Q: What is the target, and where is its site?

A: It is a DUF1877 family protein from Cupriavidus metallidurans, possibly just one domain. The site spans several strands and their surrounding loops. All structures and binding effects here are computed, not measured.

Q: The target sequence is: MSLGPFYAAVKNLTKLEGYDPDYPGTWPHRTIEIEVDAEYPEYPEGLEVGALYQYESEENYWLNADQDMYFFKWREKLVQMVGEKSVEEAEGQFPFCELIRHQGSTGGTIGPVVCEKIASDFDAWEAAARSLGDERFFEYYVHIRRAFEFARGTGAVSLCVLF

The starting minibinder, of 82 residues, is: MSSEEIAEEILDLIGQLGDEFYEEYKPFIDSVFEGDENPVRILRALIFKFRFIAEESDEPELIEKIIAKLRKLKKKAKKAQQ

Predicted complex (target, then binder):
């Protein structure tokens, strides 16, 4: 078993009222607190930062069993597939940009608006991803896509990164 | 609270879940003692992982109590980093 990196996905969020964020022992079952990465304050859009939400279900999508840190190489291939030079050089809006820029964050919640955009990017680029002929790349593509499909609608995704 | 004090509390909490939990997760907490990892990141990851385990458990009460304590510790840890 590993602590990371992984995407933690939750499905069908409903805002909770009347609970104290400082007393988690009193929270209902299946509760999350919405966090923001100050560098990417737009990512939790659709949710209220610092608020508590109850979810219907959760899933974890592990990214790393490999000693070669393939997740980072996967991200470079993803960016190159959509026509950008590298993760470092890519600027502005491009497919998967929100997914790529969220690296290294410890606390940002990807809310339903950005989850939908990322899921749509995965939909739009599946044929291209398959056509690369790189089995390992496509396995990660499908695996990570599942996190955003799981959360799609009114859910959220968080990246938990431990290196 | 120092990062070392936070790491010690995390080990105590996962130890309350049993030796198997302690041995499995201790290496990640050791990285905090070595200065290689942010304890808030570890707390966040453990909370998500233990929620998953609790959903599958026949007796989730202890795991849920530990999750609540980890969440409180995470808030303390975040304040200490401000």
């Amino acid at each position: 078993m590993s602590l990371g990196p992984f995407y933690a996905a939750v499905k069908n969020l409903t805002k909770l009222e009347g609970y104290d964020p400082d007393y988690p022992g009193t929270w209902p079952h299946r509760t999350i607190e919405i966090e923001v990465d100050a560098e990417y304050p737009e990512y939790p859009e659709g949710l209220e930062v610092g608020a508590l939400y109850q979810y219907e279900s959760e899933e974890n999508y592990w990214l790393n069993a490999d000693q070669d840190m393939y997740f980072f190489k996967w991200r470079e291939k993803l960016v190159q597939m959509v026509g950008e030079k590298s993760v470092e050089e890519a600027e502005g809006q491009f497919p998967f940009c929100e997914l790529i820029r969220h690296q290294g964050s410890t606390g940002g919640t990807i809310g339903p608006v950005v989850c939908e955009k990322i899921a749509s990017d995965f939909d739009a680029w599946e044929a291209a991803a398959r056509s690369l002929g790189d089995e390992r790349f496509f396995e990660y593509y499908v695996h990570i896509r599942r996190a955003f499909e799981f959360a799609r609608g009114t859910g959220a995704v968080s990246l938990c990164v431990l290196f | 609270m120092s990062s070392e004090e936070i790491a010690e509390e995390i080990l105590d909490l996962i130890g309350q879940l049993g030796d198997e939990f302690y041995e499995e997760y201790k290496p990640f907490i050791d990285s905090v003692f070595e200065g290689d990892e942010n304890p808030v990141r570890i707390l966040r990851a453990l909370i998500f992982k233990f929620r998953f385990i609790a959903e599958e458990s026949d007796e989730p009460e202890l795991i849920e109590k530990i999750i609540a304590k980890l969440r409180k510790l995470k808030k303390k840890a975040k304040k200490a980093q401000q």

How do they meet?

A: Binder helix 3 lies against the strands, helix 2 meets the target's N-terminus, and helix 4 follows target residues P21 to E35. This design is the first template, meaning the best so far, on which new mutations are made.

Q: What happens with Y25M, R51Y, E55I and K75Y?

A: The design scores far below the template. Binder Y25 originally touches target M1 and L3, R51 hydrogen-bonds to target Y55, and E55 and K75 form salt bridges with target R30 and E33. Losing those polar pairings may be costly, but the mutant cannot be reliably placed.

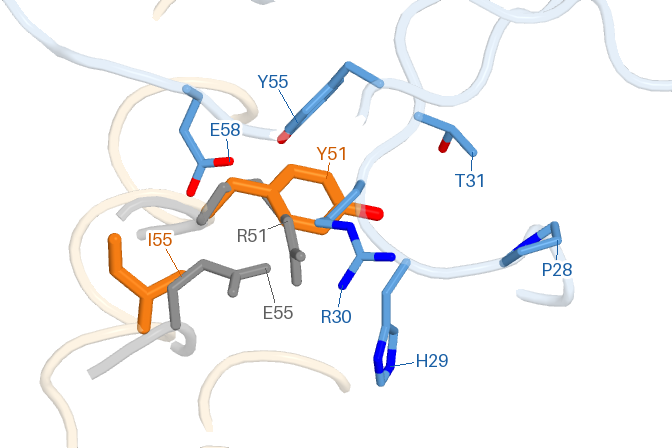
R51Y and E55I near target R30, Y55 and E58, with old side chains gray, new ones orange and target residues blue. In every panel, a dashed line is a polar contact in that particular model; a bond that most other predictions lack is treated as absent in the text.

Q: And F28V with E64K?

A: They are expected to reduce affinity. In the template, F28 rests on target L3 and E64 on target H29. One side chain shrinks and the other reverses charge, but with no dependable pose, the cause is unclear.

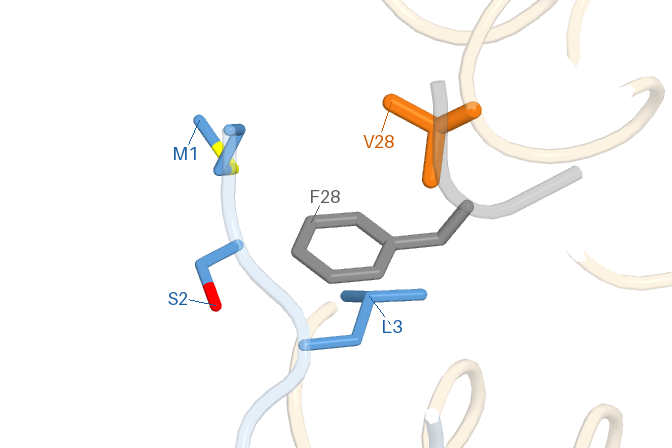
F28V beside target M1, S2 and L3.

Q: What about R44F and A68L?

A: This is a poorer predicted binder. Phenylalanine cannot reproduce R44's salt bridge to target E35 or its hydrogen bond to target S158, and leucine adds bulk where A68 meets target P24. Either could matter, and the new contacts are uncertain.

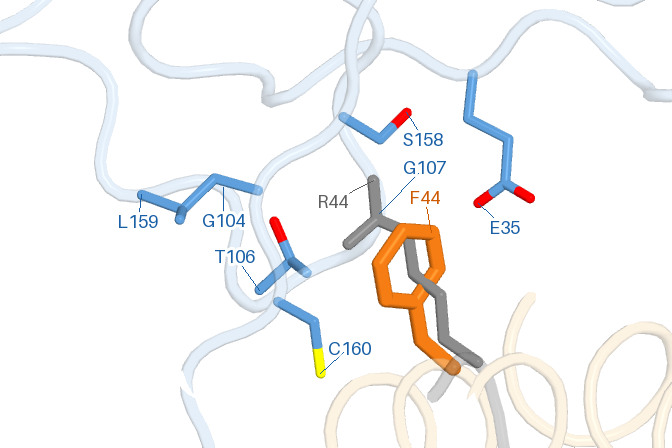
R44F near target E35, T106 and S158.

Q: How do A45K and L46N fare?

A: The design is predicted to bind far more weakly. Binder A45 sits against target L162, a nonpolar neighbor that may suit lysine poorly. Binder L46 has no stable target contact, though asparagine could weaken its helix. No trustworthy pose emerges to check either idea.

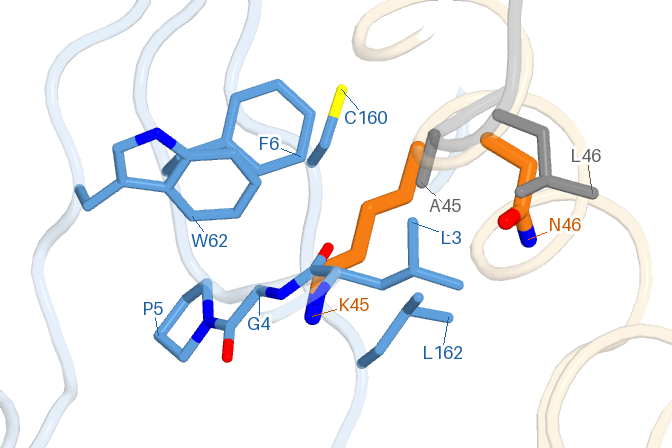
A45K and L46N laid onto the template's pose, near target L3, C160 and L162.

Q: What do F28I and F48L do?

A: They are expected to enhance affinity greatly, and this becomes the template. Binder I28 gives up the contact with target L3. Where F48 covers target F6, A8, S158 and C160, L48 keeps only the last two. Hydrogen bonds from binder R44 to target S158 and binder R51 to target Y55 also disappear. These losses do not explain the gain, though leucine may fit the strands more easily.

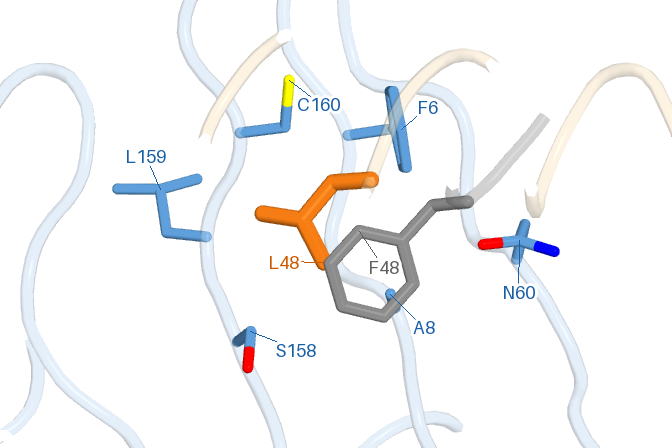
F48L among target F6, A8, S158 and C160.

Q: And R41K with K78L?

A: Predicted affinity is about unchanged, so the template stays. Binder R41 leans on target T106, which K41 only grazes, and L78 loses a salt bridge to target E35. Either these contacts are dispensable or shifts elsewhere compensate, such as binder E37 reaching target L162.

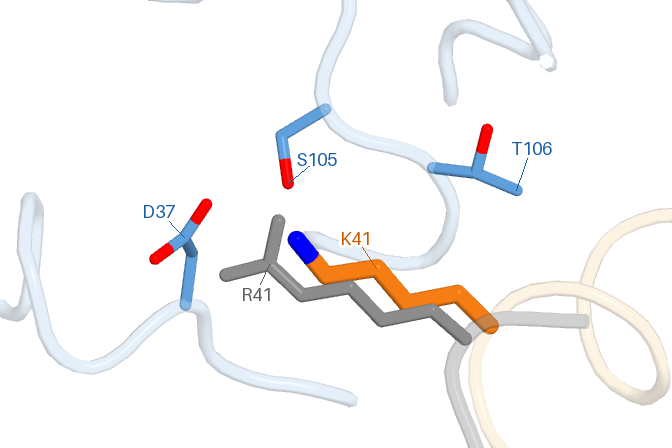
R41K near target S105 and T106.

Q: What comes of I42M, R44S, A45P and A68G?

A: The result is a much poorer predicted binder. Binder S44 trades the salt bridge with target E35 for a hydrogen bond, and binder K78 loses its bridge there too. Binder P45 meets target L162 and M42 brushes it, while G68 nearly lets go of target P24. Proline and glycine may also destabilize their helices.

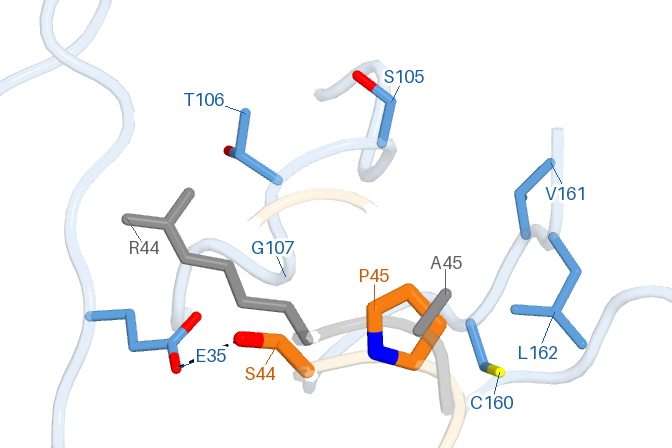
R44S and A45P near target E35, T106 and L162.

Q: How about E24D and R44K?

A: Together they score far below the template. The shorter D24 keeps little contact with target M1. Binder K44 still pairs with target E35 but leaves target T106, and binder K49 loses target F6. Preserving charge appears insufficient when packing is lost.

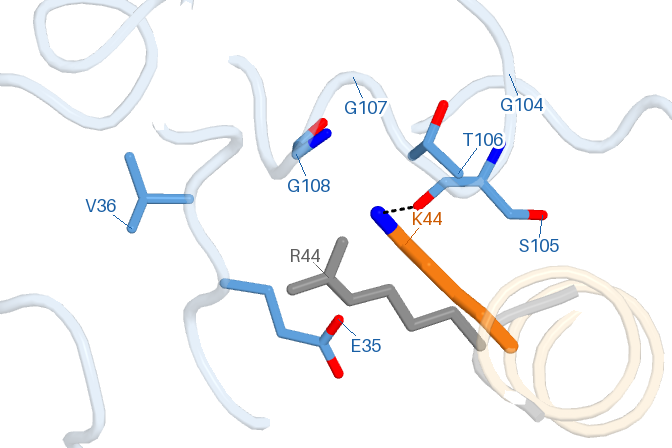
R44K beside target E35, T106 and G107.

Q: What follows from R51G and R71Y?

A: The design is predicted to bind more tightly and becomes the template. Binder Y71 keeps arginine's contacts with target P24 and W27, surfaces suited to an aromatic ring, and hydrogen-bonds to the backbone of target E33 instead of T31. Binder G51 gives up a salt bridge to target E58, but a like-charge approach between binder E55 and that glutamate also disappears. Either mutation could supply the gain.

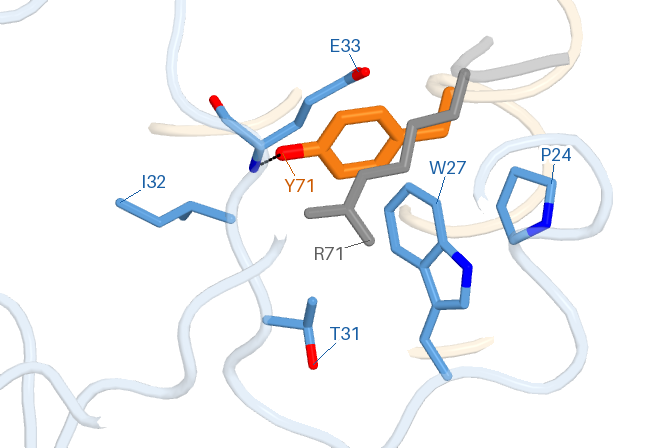
R71Y among target P24, W27, T31 and E33.

Q: And E24D, P27D, E55R and Y71K?

A: They are expected to reduce affinity sharply. Binder K71 retains only target P24, losing the ring's other partners. Binder R55 pairs with target E58 instead of R30, and binder F52 loses its backbone hydrogen bond to E58. Binder D24 gains contact with target M1, while D27 touches nothing steadily. The lost ring packing and hydrogen bonds plausibly outweigh the gains.

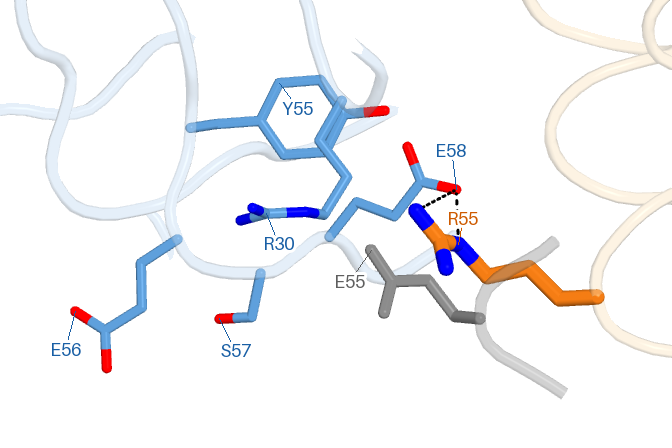
E55R near target R30, S57 and E58.

Q: What about R41K with L48I?

A: This design is predicted to bind much more weakly, and its placement is unresolved. In the template, R41 only skims the target, while L48 sits on target A8 and C160. Since R41K appears in an earlier neutral design, suspicion falls on isoleucine, whose branching near the backbone may fit badly.

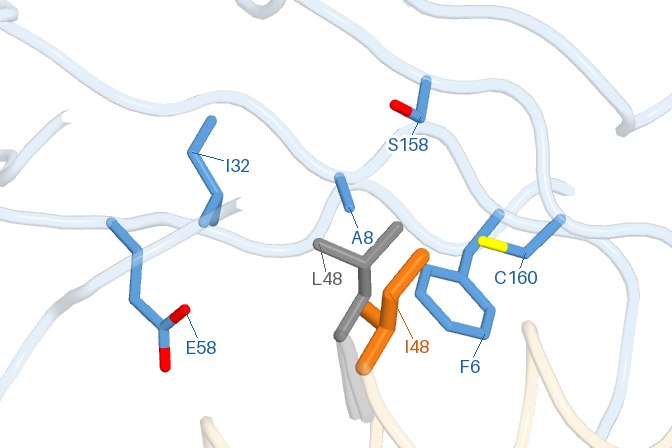
L48I near target F6, A8 and C160.

Q: How do A45H, E55D, E64N and K74V turn out?

A: They score far below the template, with the binder in a different pose. Binder H45 leaves target C160 and L162 for the backbone of target G104, and binder N64 moves from target H29 to F163. Binder D55 now meets the target's own N64, and V74 has no steady partner. Losing their salt bridges to target R30 and E35 may contribute.

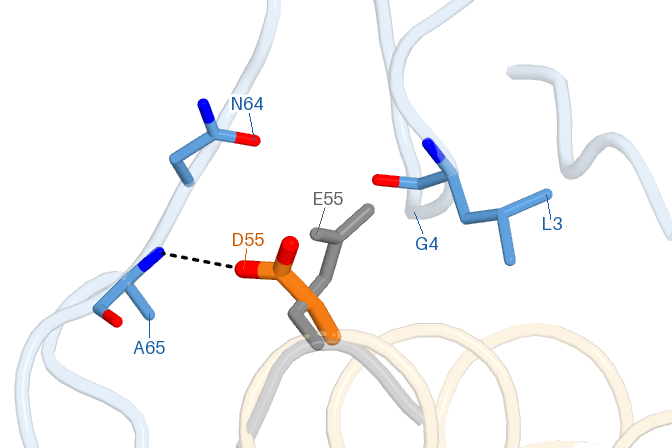
E55D near target L3 and N64, with the old binder laid onto the new pose.

Q: What about R44W, A45M, E64K and K72M?

A: This is a better predicted binder and the new template. Binder W44 gives up arginine's salt bridge but lies against target I32, E35 and G107, hydrogen-bonding to the G107 backbone. Binder M45 adds target L3 and V161 to alanine's contacts. Binder K64 keeps target H29 and gains target P28 and a hydrogen bond to the W27 backbone, while M72 settles onto target P24. Broader packing is a likely reason, though no mutation is isolated.

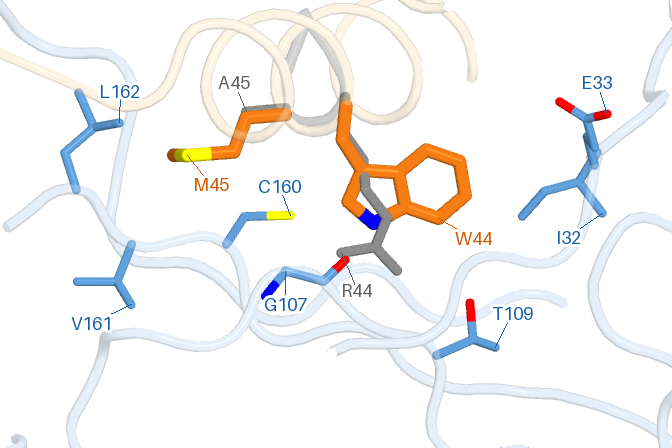
R44W and A45M among target I32, G107, V161 and L162.

Q: And L46W, F52H, E55G and K75F?

A: A large reduction in affinity is expected, with no reliable pose. In the template, L46 touches target L3, F52 lies along target E58 to N60, and E55 and K75 pair with target R30 and E33. Neither glycine nor phenylalanine can form those salt bridges, which may explain part of the drop.

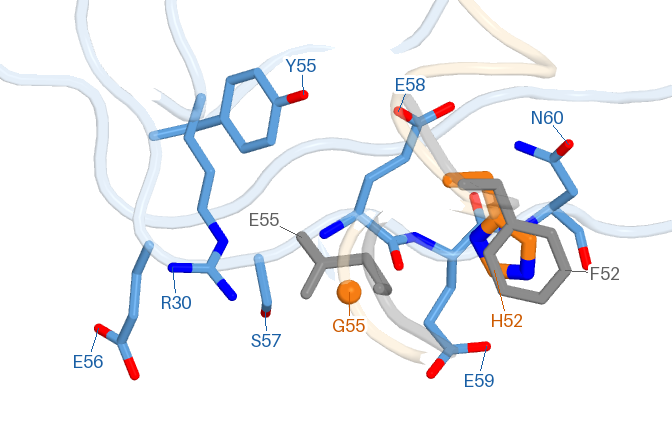
F52H and E55G laid onto the template's pose, near target R30, E58 and N60.

Q: What do W44F and M45I do?

A: They give a far poorer predicted binder, positioned differently. Binder F44 contacts target F163 in place of tryptophan's partners, and I45 keeps no steady contact. Phenylalanine lacks the ring NH for hydrogen bonding and isoleucine lacks methionine's reach, so hydrophobicity alone seems insufficient.

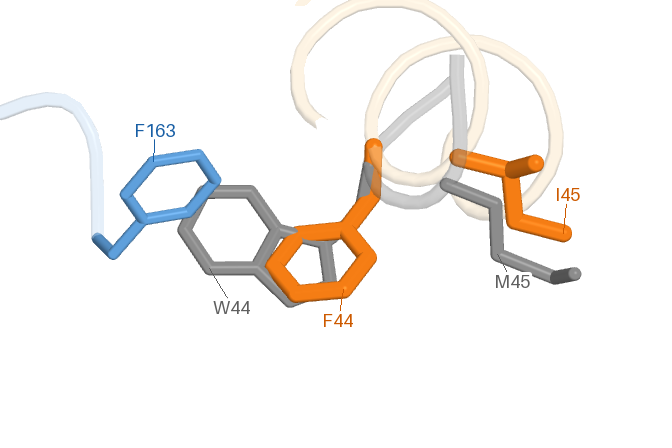
W44F and M45I with target F163, the old binder laid onto the new pose.

Q: And E24R with G51A?

A: The design scores far below the template. Binder R24 loses a faint contact with target S2, and A51 grazes target L3 and F163 rather than Y55 and E58. Binder F52 loses its backbone hydrogen bond, and binder R41 loses target T106 and F163. The added methyl might disturb how helix 3 sits, but the mutated residues' light contacts do not settle it.

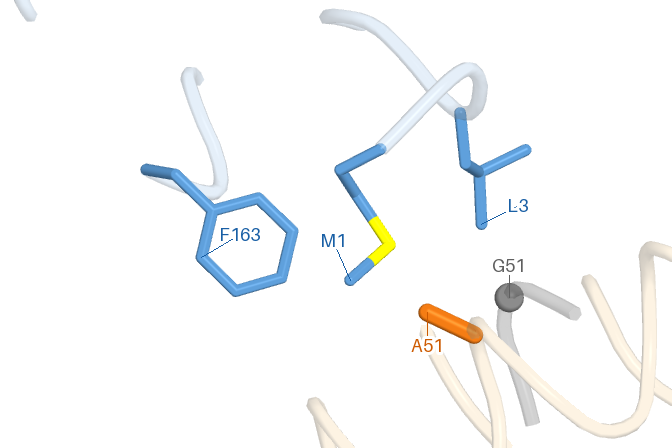
G51A near target M1, L3 and F163, with the old binder laid onto the new pose.

Q: Which design is best overall?

A: The one carrying F28I, R44W, A45M, F48L, R51G, E64K, R71Y and K72M. It is predicted to bind far more tightly than the start, with a confidently modelled interface.

Its sequence is: MSSEEIAEEILDLIGQLGDEFYEEYKPIIDSVFEGDENPVRILWMLILKFGFIAEESDEPELIKKIIAKLYMLKKKAKKAQQ

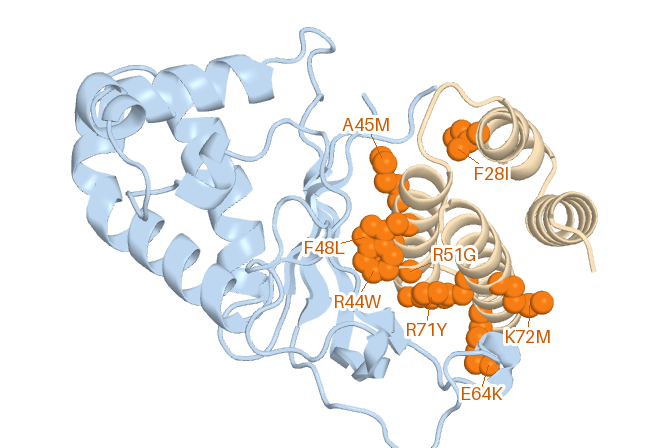
The final complex, with the target pale blue, the binder pale orange and side chains that differ from the start as orange spheres.

Q: What does this target want from a binder?

A: On binder helix 3, the predictions favor nonpolar side chains of particular shapes: tryptophan at 44 against target I32 and G107, flexible methionine at 45 reaching target L3 and C160 to L162, and leucine at 48 over target A8 and C160. Binder F52 follows the target strand at E58, with glycine beside it at 51. On helix 4, they favor tyrosine at 71 against target P24 and W27, accompanied by binder K64 and M72. The best design also keeps complementary charges, with binder E55, K74 and K75 facing target R30, E35 and E33.

The predictions disfavor designs that strip those charge pairs, put isoleucine at binder position 45 or 48, introduce proline or a polar residue at 45, or shrink 44. Because the mutations all come in groups, each preference remains an inference.